User: The target is Candida albicans stress response regulator protein 1, its response regulatory domain: SFLIVDDNIINLKILNRILLKLFPKCHIVQIQDSKLVKDLLHKQSFDSIFIDIEMPDVNGIDIAQFVRQDTKFDNMGMVAVTTRNSTQDLELFKQCGIDFTFHKPLNYSLDFMANSIDD

The starting minibinder is: NLLPAREIKSRDDAERFLREMAREVRYSDEEFSPEEKAEFIAFLDSLIRNGIDNFLAFPQFMDRFMRRNQ

Structure prediction before any mutation:
């Protein structure tokens, strides 16, 4: 099972659909309210958590640090979801225990709609 | 037939996965609002055009990680 954390409903839907296509048998829990994440993690186990680093209310880095403070979560994968890809940001994610950074495309809603897929 | 994560090993596999998903979203039975559909398709198109290698790494990571947890 997977936990997806993003305060933007479309980002939750996009990642949910991608994960279900990759892992059709997987159970996915989606949280828009990032303040509920820590309590949920005490009550349920997940194989991986996907954290939107760009959430305004709760810093995704704080969630990552919370997870890595407790050995209970050592086997849980932690994936950052972000548009950031600077060397400084990637080093910070690694220091927080992020196992993988899923890089969201930049400016996709404007430029790529103008050059839509023809098929 | 769905293409599970362990079957995505090349750029061609990744592109096919993303194009199939874009087609599924485009022709869905109103699962998404028109605005959501447009944004989702633009996201997938951007991955194909500009981020295919970065996307290819993701299912490969997940496959390795999920196998470790078995």
């Amino acid at each position: 099972s997977f936990l997806i954390v993003d305060d933007n409903i479309i980002n939750l839907k996009i990642l949910n659909r991608i994960l279900l296509k990759l892992f059709p048998k997987c159970h996915i829990v989606q949280i828009q309210d990032s303040k509920l994440v820590k309590d949920l993690l005490h009550k349920q186990s997940f194989d991986s958590i996907f954290i939107d680093i760009e959430m305004p209310d709760v810093n995704g880095i704080d969630i990552a640090q919370f997870v890595r403070q407790d050995t209970k979560f050592d086997n849980m994968g932690m994936v950052a979801v972000t548009t950031r890809n600077s060397t400084q940001d990637l080093e910070l994610f690694k220091q927080c225990g992020i196992d993988f950074t899923f890089h969201k495309p930049l400016n996709y809603s404007l430029d790529f709609m103008a050059n839509s897929i023809d098929d | 037939n769905l293409l599970p994560a362990r079957e995505i090993k090349s750029r061609d596999d990744a592109e096919r996965f993303l194009r199939e998903m874009a087609r599924e979203v485009r022709y869905s039975d109103e699962e998404f609002s028109p605005e959501e559909k447009a944004e989702f398709i633009a996201f997938l198109d951007s991955l194909i055009r500009n981020g295919i290698d970065n996307f290819l790494a993701f299912p490969q990571f997940m496959d390795r990680f999920m196998r470790r947890n078995q």

How does it sit?

Expert: The structures and outcomes here are all computed, with no binding measurements behind them. The binder's first helix lies against target Arg17, Ile18, Lys21 and Leu22. Its second runs from target Ile10 past Pro105 to a hydrophobic patch around Phe50, Phe100 and Phe102. Each mutant is built on and compared with the reference, the best design so far. Substitutions always name binder residues.

User: What does Phe32→Trp + Glu39→Ala + Phe58→Tyr + Phe65→Tyr do?

Expert: On the target, Phe32 touches Lys13, Glu39 Ile10 and Tyr108, Phe58 the hydrophobic patch, and Phe65 Met76 and Gly77. Predicted affinity is about unchanged. The binder shifts and Tyr58 hydrogen-bonds to target Ser48, perhaps offsetting its lost contacts with Leu19 and Leu22.

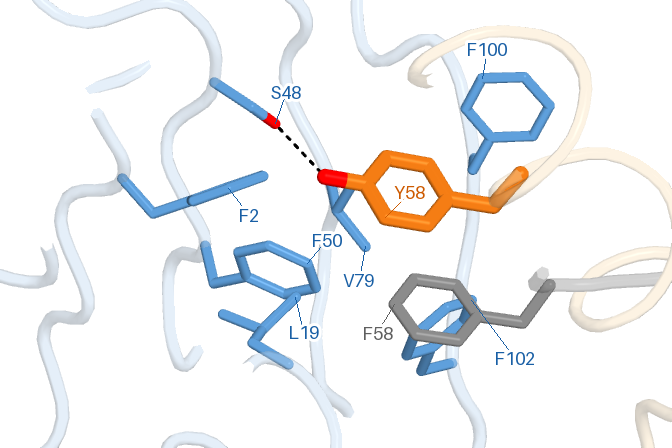
Phe58→Tyr near target Ser48, Phe50 and Phe100, with the old side chain gray, the new orange and target residues blue. Each close-up shows one of several predicted models, with close polar atoms joined by dashes; the text follows the consensus of the predictions, so the two can differ.

User: And Met21→Gln + Phe40→Trp + Ile48→Thr + Phe65→Tyr?

Expert: Met21 lies against target Arg17, Ile18 and Lys21, Phe40 against Ile14 and Arg17, and Phe65 against Met76 and Gly77; Ile48 has no steady partner. The mutant comes out behind in the prediction. Tyr65 gains backbone hydrogen bonds, but Gln21 keeps only target Lys21, so uncovering hydrophobic Ile18 may contribute.

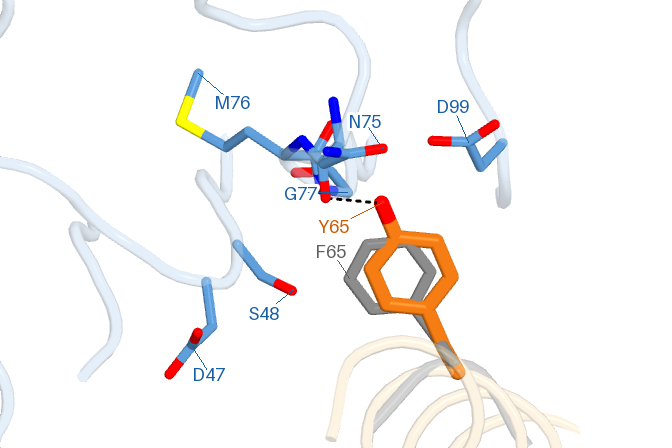
Phe65→Tyr beside target Asn75, Met76 and Gly77.

User: Leu47→Ile + Pro59→Trp + Met66→Arg?

Expert: Leu47 meets target Pro105, Pro59 meets Leu22, and Met66 meets Phe2, Phe23 and Asp47. The model sees little difference. Arg66 retains only target Phe23, but binder Phe65 now reaches Phe2 and Phe23, possibly compensating.

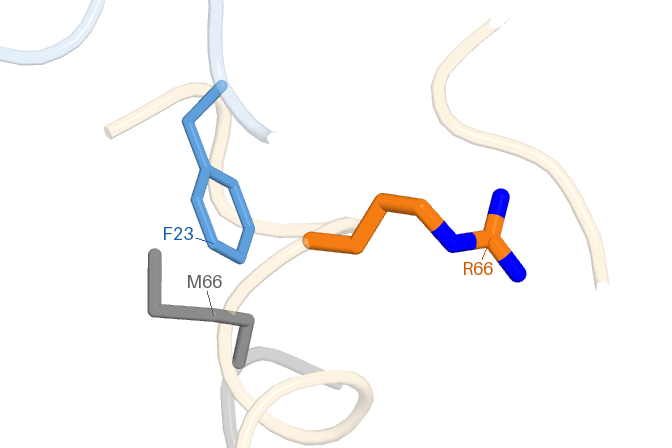
Met66→Arg near target Phe23, with the old binder laid onto the new pose.

User: What about Ala38→Gly + Ser46→Gly + Phe65→Val?

Expert: Ala38 has no steady contact, Ser46 touches target Pro105, and Phe65 covers Met76 and Gly77. This is a predicted gain and becomes the reference. Val65 keeps target Gly77, while binder Asp45, Leu47 and Phe61 gain Met113, Phe102 and Val79, respectively. Smaller side chains may let the helix settle better, though no substitution is isolated.

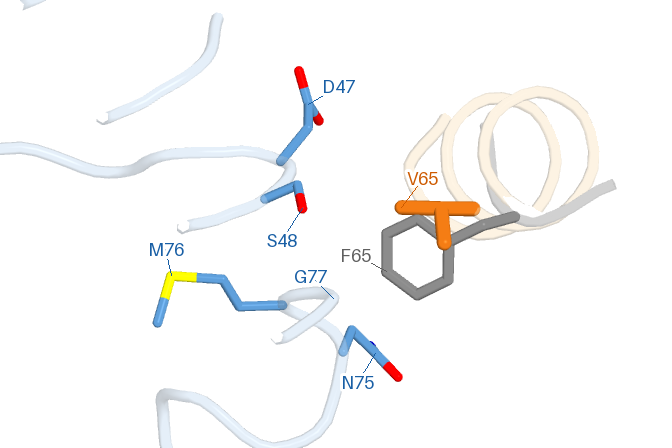
Phe65→Val near target Met76 and Gly77.

User: Phe17→Ile + Phe61→Val + Arg68→Ile + Asn69→Leu?

Expert: Phe17 rests on target Lys21 and Leu22, and Phe61 on Val79, Asp99 and Phe100. Arg68 and Asn69 hydrogen-bond to target Asn75's backbone, Asn69 also to Asp47. Predicted affinity is lower. Ile68 and Leu69 cannot make those side-chain bonds, and Ile17 and Val61 cover less surface; either could matter.

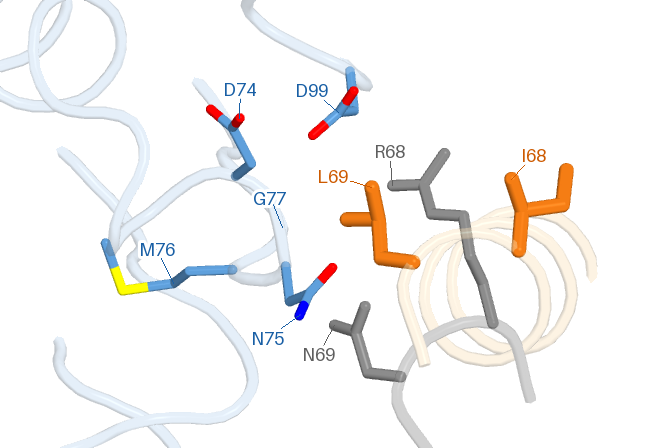
Arg68→Ile and Asn69→Leu near target Asn75 and Met76, with the old binder laid onto the new pose.

User: How does Glu39→Met + Pro59→Val fare?

Expert: Glu39 touches target Ile10, and Pro59 Leu22. The pair is expected to enhance affinity and is carried forward. Both keep their partners, and binder Phe32 also reaches Ile10. Methionine plausibly suits that nonpolar neighbor better than a charge does, while valine restores a backbone NH to the helix.

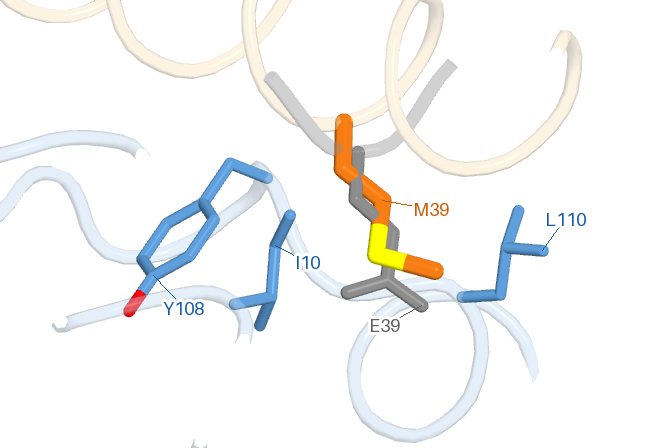
Glu39→Met near target Ile10 and Tyr108.

User: Met21→Leu + Met39→Ser + Val65→His?

Expert: Met21 contacts target Ile18 and Lys21, Met39 contacts Ile10, and Val65 grazes Asp47 and Gly77. The prediction is roughly level, so the reference stays. Leu21 keeps both partners. Ser39 trades target Ile10 for a hydrogen bond to Tyr108's backbone, and His65 bonds to Asp47, Ser48 and Gly77, so polar gains may balance lost packing.

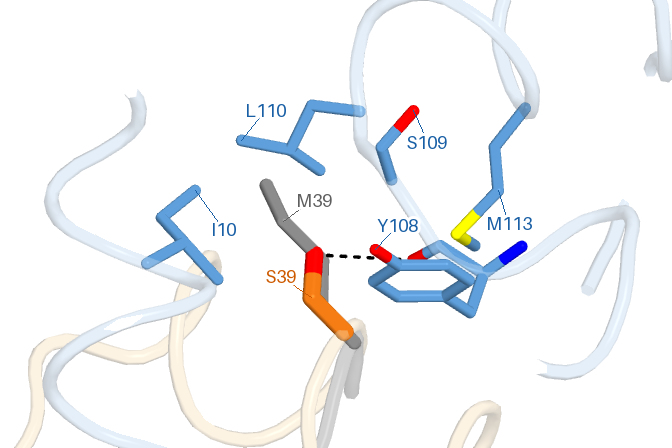
Met39→Ser near target Ile10 and Tyr108.

User: Pro4→Ala + Phe32→His + Asn54→Gln + Met62→Phe?

Expert: On the target, Pro4 brushes Leu22, Phe32 spans Ile10, Lys13 and Arg17, Asn54 bonds to the Thr101 and His103 backbone, and Met62 sits among Phe2, Phe23, Ser48 and Phe50. The mutant is much less likely to bind, by the model. His32 has no steady contact and Gln54 loses the Thr101 bond. Phe62 reaches further, to target Leu19 and Val79, but may crowd the site.

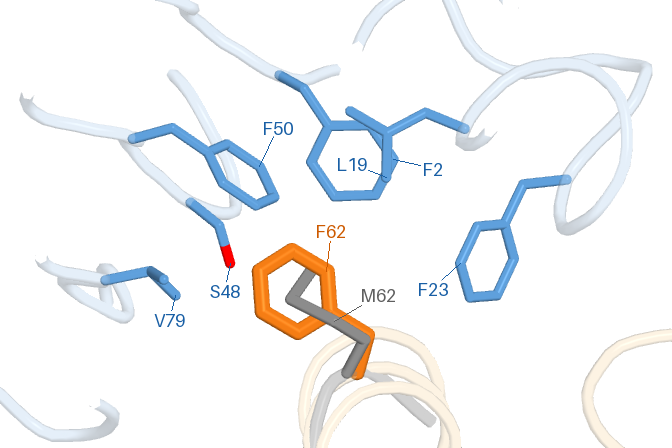
Met62→Phe among target Phe2, Phe23 and Phe50.

User: Asn1→Gln + Lys9→Arg + Met21→Leu + Met62→Ile?

Expert: Asn1 and Lys9 lack steady contacts; Met21 touches target Ile18 and Lys21, and Met62 touches Phe2, Phe23, Ser48 and Phe50. This mutant comes out ahead in the prediction and is the new reference. Leu21 keeps just target Ile18, and Ile62 the phenylalanines. Contacts don't explain the gain, though less flexible side chains might help.

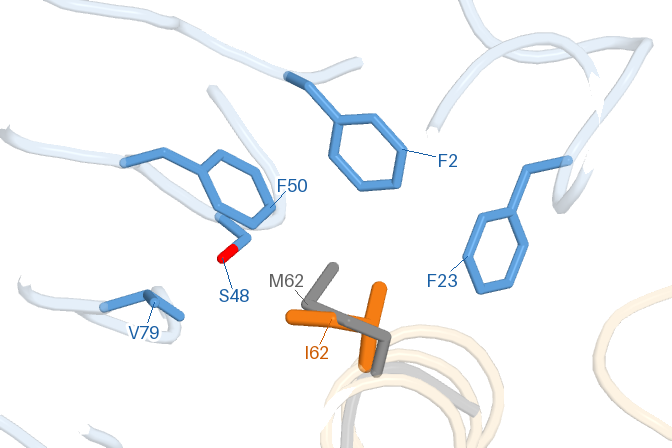
Met62→Ile among target Phe2, Phe23 and Phe50.

User: What happens with Phe43→Met + Phe58→Tyr?

Expert: Phe43 bridges target Ile14, Ile18, Phe102, Lys104, Pro105 and Tyr108; Phe58 nestles among Leu19, Phe50, Val79, Phe100 and Phe102. The predicted loss is large. Met43 holds only Phe102 and Pro105, and Tyr58 loses Leu19 without the Ser48 bond seen earlier. Since Tyr58 was tolerated then, position 43 is the stronger suspect.

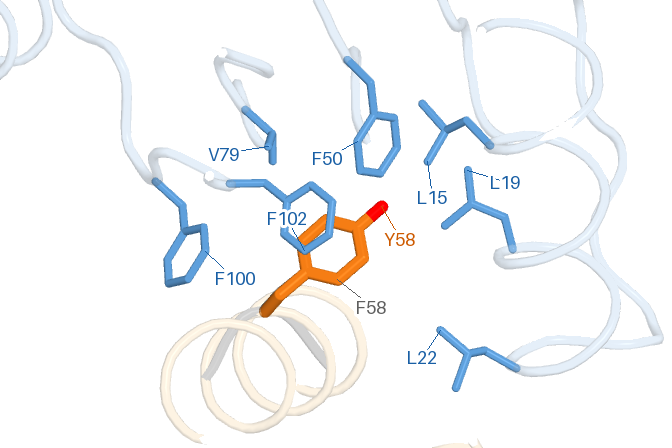
Phe58→Tyr near target Leu19, Phe50 and Phe102.

User: Phe40→Trp + Phe58→Leu?

Expert: Phe40 lies along target Ile14, Arg17 and Ile18, and Phe58 fills the hydrophobic patch. These substitutions are expected to reduce affinity. Trp40 exchanges Ile18 for Lys13, and Leu58 misses Leu19 and Phe50, suggesting poorer fits to both surfaces.

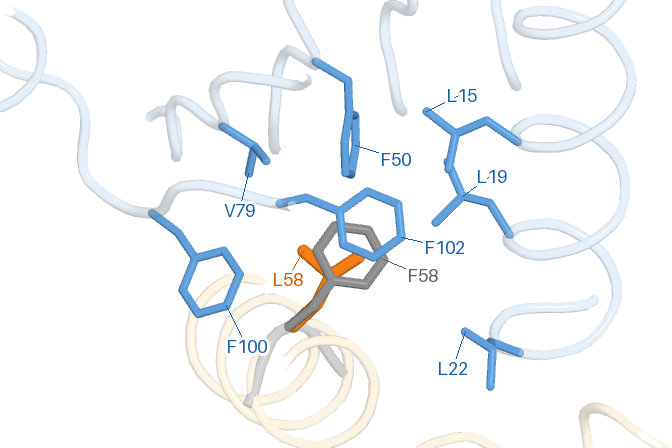
Phe58→Leu near target Leu19, Phe50 and Phe100.

User: Met39→Ile + Ile52→Leu + Ile62→Met + Val65→Leu?

Expert: Met39 touches target Ile10 and Ser109, Ile52 nothing steadily, Ile62 Phe2, Phe23 and Phe50, and Val65 skims the Gly77 area. Predicted affinity hardly moves. Ile39 switches to target Tyr108 and Leu110, Met62 keeps the phenylalanines, and Leu65 meets Gly77. These positions seem to tolerate similar hydrophobic residues.

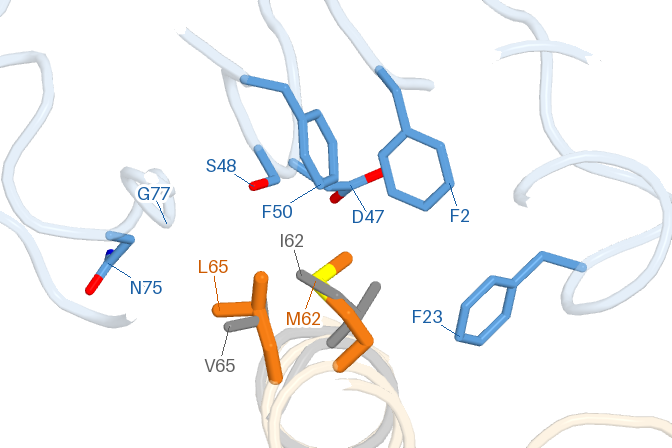
Ile62→Met and Val65→Leu near target Phe23, Phe50 and Gly77.

User: Leu21→Phe + Ile62→Met?

Expert: Leu21 sits on target Ile18, and Ile62 among Phe2, Phe23 and Phe50. The prediction puts this mutant behind. Phe21 adds target Arg17 and Lys21, but binder Ala5 and Glu31 lose backbone hydrogen bonds. Met62 was just tolerated, so the bulkier ring may be displacing its neighbors.

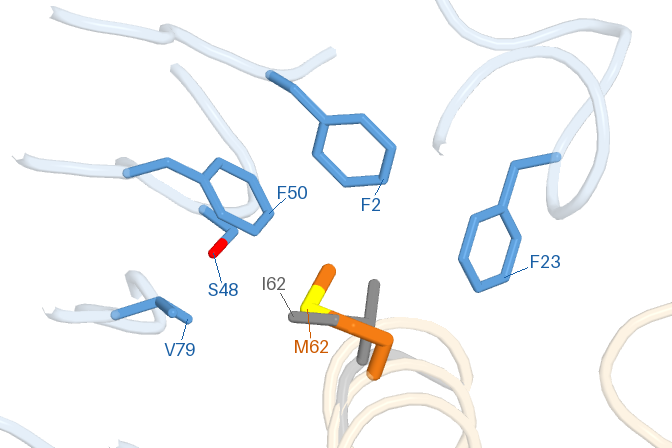
Ile62→Met near target Phe2, Ser48 and Phe50.

User: Met39→Ile + Asn54→Gly + Ile62→Met + Asn69→Arg?

Expert: Met39 meets target Ile10 and Ser109, and Ile62 the same phenylalanines; Asn54 hydrogen-bonds to Thr101 and His103, and Asn69 to Asp47. By the model, binding is less likely. Arg69 forms a salt bridge with target Asp47, but Gly54 loses its bonds and binder Arg68 releases Asn75. Those polar losses are plausible causes.

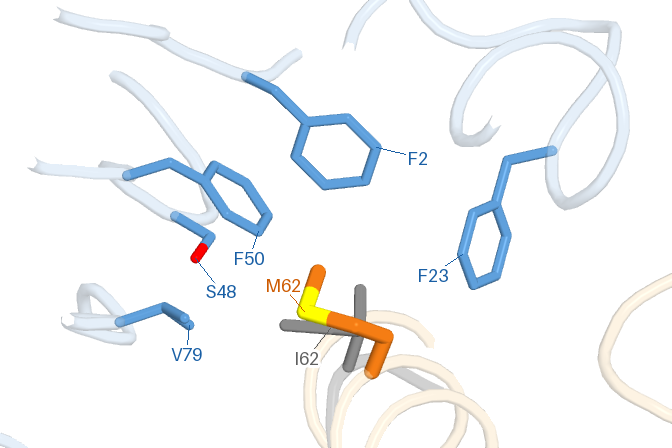
Ile62→Met beside target Phe2, Phe23 and Phe50.

User: Phe17→Ser + Glu24→Tyr + Phe61→Val + Ile62→Met?

Expert: On the target, Phe17 covers Lys21 and Leu22, Glu24 pairs with Lys21, Phe61 spans Gly77, Val79, Asp99 and Phe100, and Ile62 meets its phenylalanines. The result is a predicted loss. Ser17 and Tyr24 make only glancing contact and Val61 keeps only Phe100, so lost packing and the missing salt bridge probably share the cost.

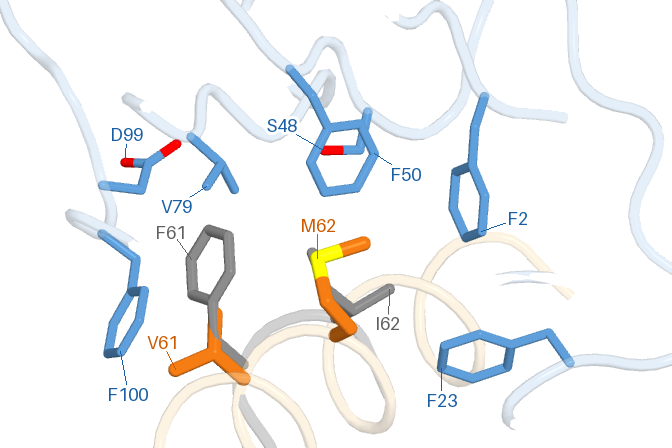
Ile62→Met and Phe61→Val near target Phe50, Val79 and Phe100.

User: Leu3→Val + Leu21→Gln?

Expert: Leu3 grazes target Lys21, and Leu21 covers Ile18. Affinity is predicted to be lower. Val3 remains marginal, while Gln21 again touches Lys21 and misses Ile18, which suggests this spot needs a nonpolar side chain.

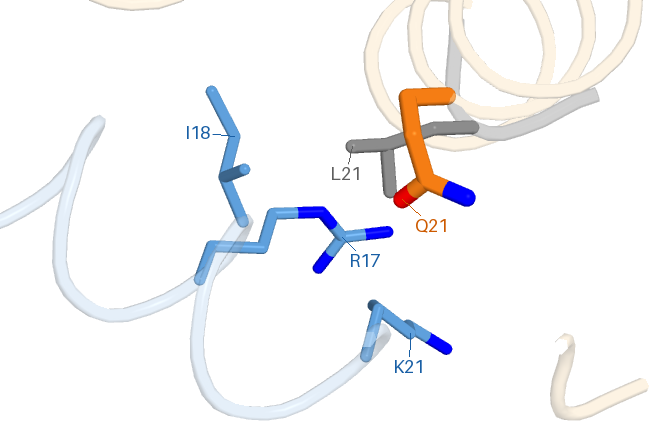
Leu21→Gln near target Arg17, Ile18 and Lys21.

User: Leu21→Tyr + Phe43→Asn + Leu44→Phe?

Expert: Each old residue touches target Ile18, and Phe43 stretches on to Phe102 and Tyr108. This one falls far behind in the prediction. Tyr21 hydrogen-bonds to target Arg17 and Phe44 keeps Ile18, but Asn43 retains only Ile14 and Pro105. Losing the ring at 43 again seems costly, though added bulk nearby may contribute.

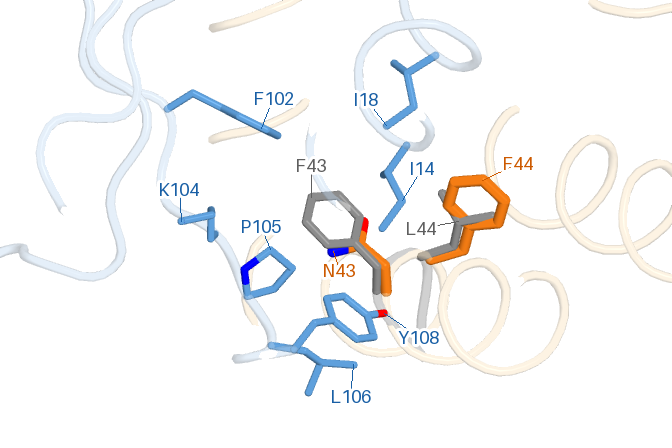
Phe43→Asn and Leu44→Phe near target Ile14, Ile18 and Pro105.

User: Glu36→Ile + Phe40→Ala + Val59→Ile + Phe61→Leu?

Expert: Glu36 touches target Ile10 and pairs with Lys13, Phe40 covers Ile14, Arg17 and Ile18, Val59 meets Leu22, and Phe61 spans Gly77 to Phe100. Reduced affinity is expected. Ile59 keeps its partner, but the salt bridge disappears, Ala40 reaches only Ile14 and Leu61 only Phe100, probably leaving gaps.

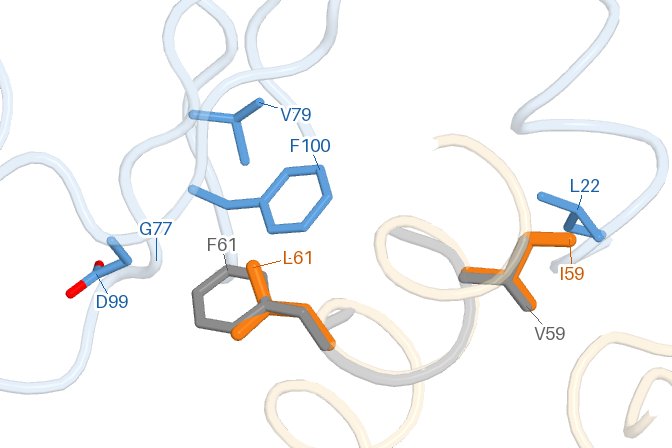
Phe61→Leu and Val59→Ile near target Leu22, Val79 and Phe100.

User: Which design is best overall?

Expert: It carries Ala38→Gly + Ser46→Gly + Phe65→Val, then Glu39→Met + Pro59→Val, then Asn1→Gln + Lys9→Arg + Met21→Leu + Met62→Ile. It comes out far ahead of the start in the prediction, with a confidently modelled interface.

Its sequence is: QLLPAREIRSRDDAERFLRELAREVRYSDEEFSPEEKGMFIAFLDGLIRNGIDNFLAFVQFIDRVMRRNQ

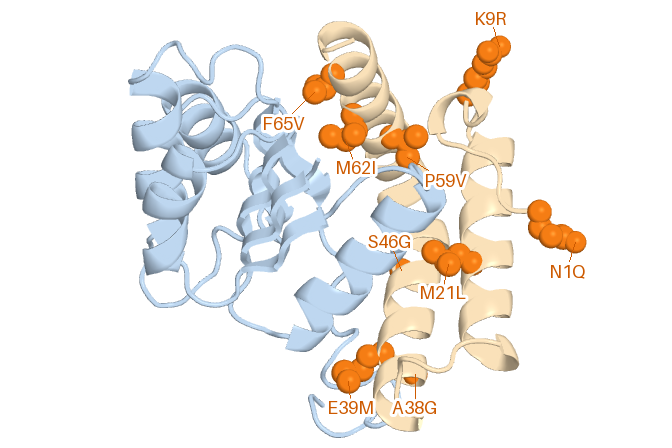
The final complex, with the target pale blue, the binder pale orange and side chains that differ from the start as orange spheres.

User: What does this target want from a binder?

Expert: The predictions favor a hydrophobic core of binder phenylalanines: Phe43 between target Ile14 and Pro105, Phe40 along Ile14 and Ile18, Phe58 against Phe50 and Phe102, and Phe61 over Val79 and Phe100, with Phe17 and Phe32 on the flanks. Medium-sized nonpolar residues suit binder positions 21, facing target Ile18, and 62, facing Phe2, Phe23 and Phe50. Positions 39, 59 and 65 are more permissive.

Around that core, the model favors acidic residues facing target Lys13, Arg17 and Lys21, and hydrogen bonds from binder Asn54, Arg68 and Asn69. It argues against shrinking the core rings, especially Phe43, against tryptophan at 40, and against glutamine or aromatics at 21. Because the substitutions come in groups, each single-position preference remains an inference.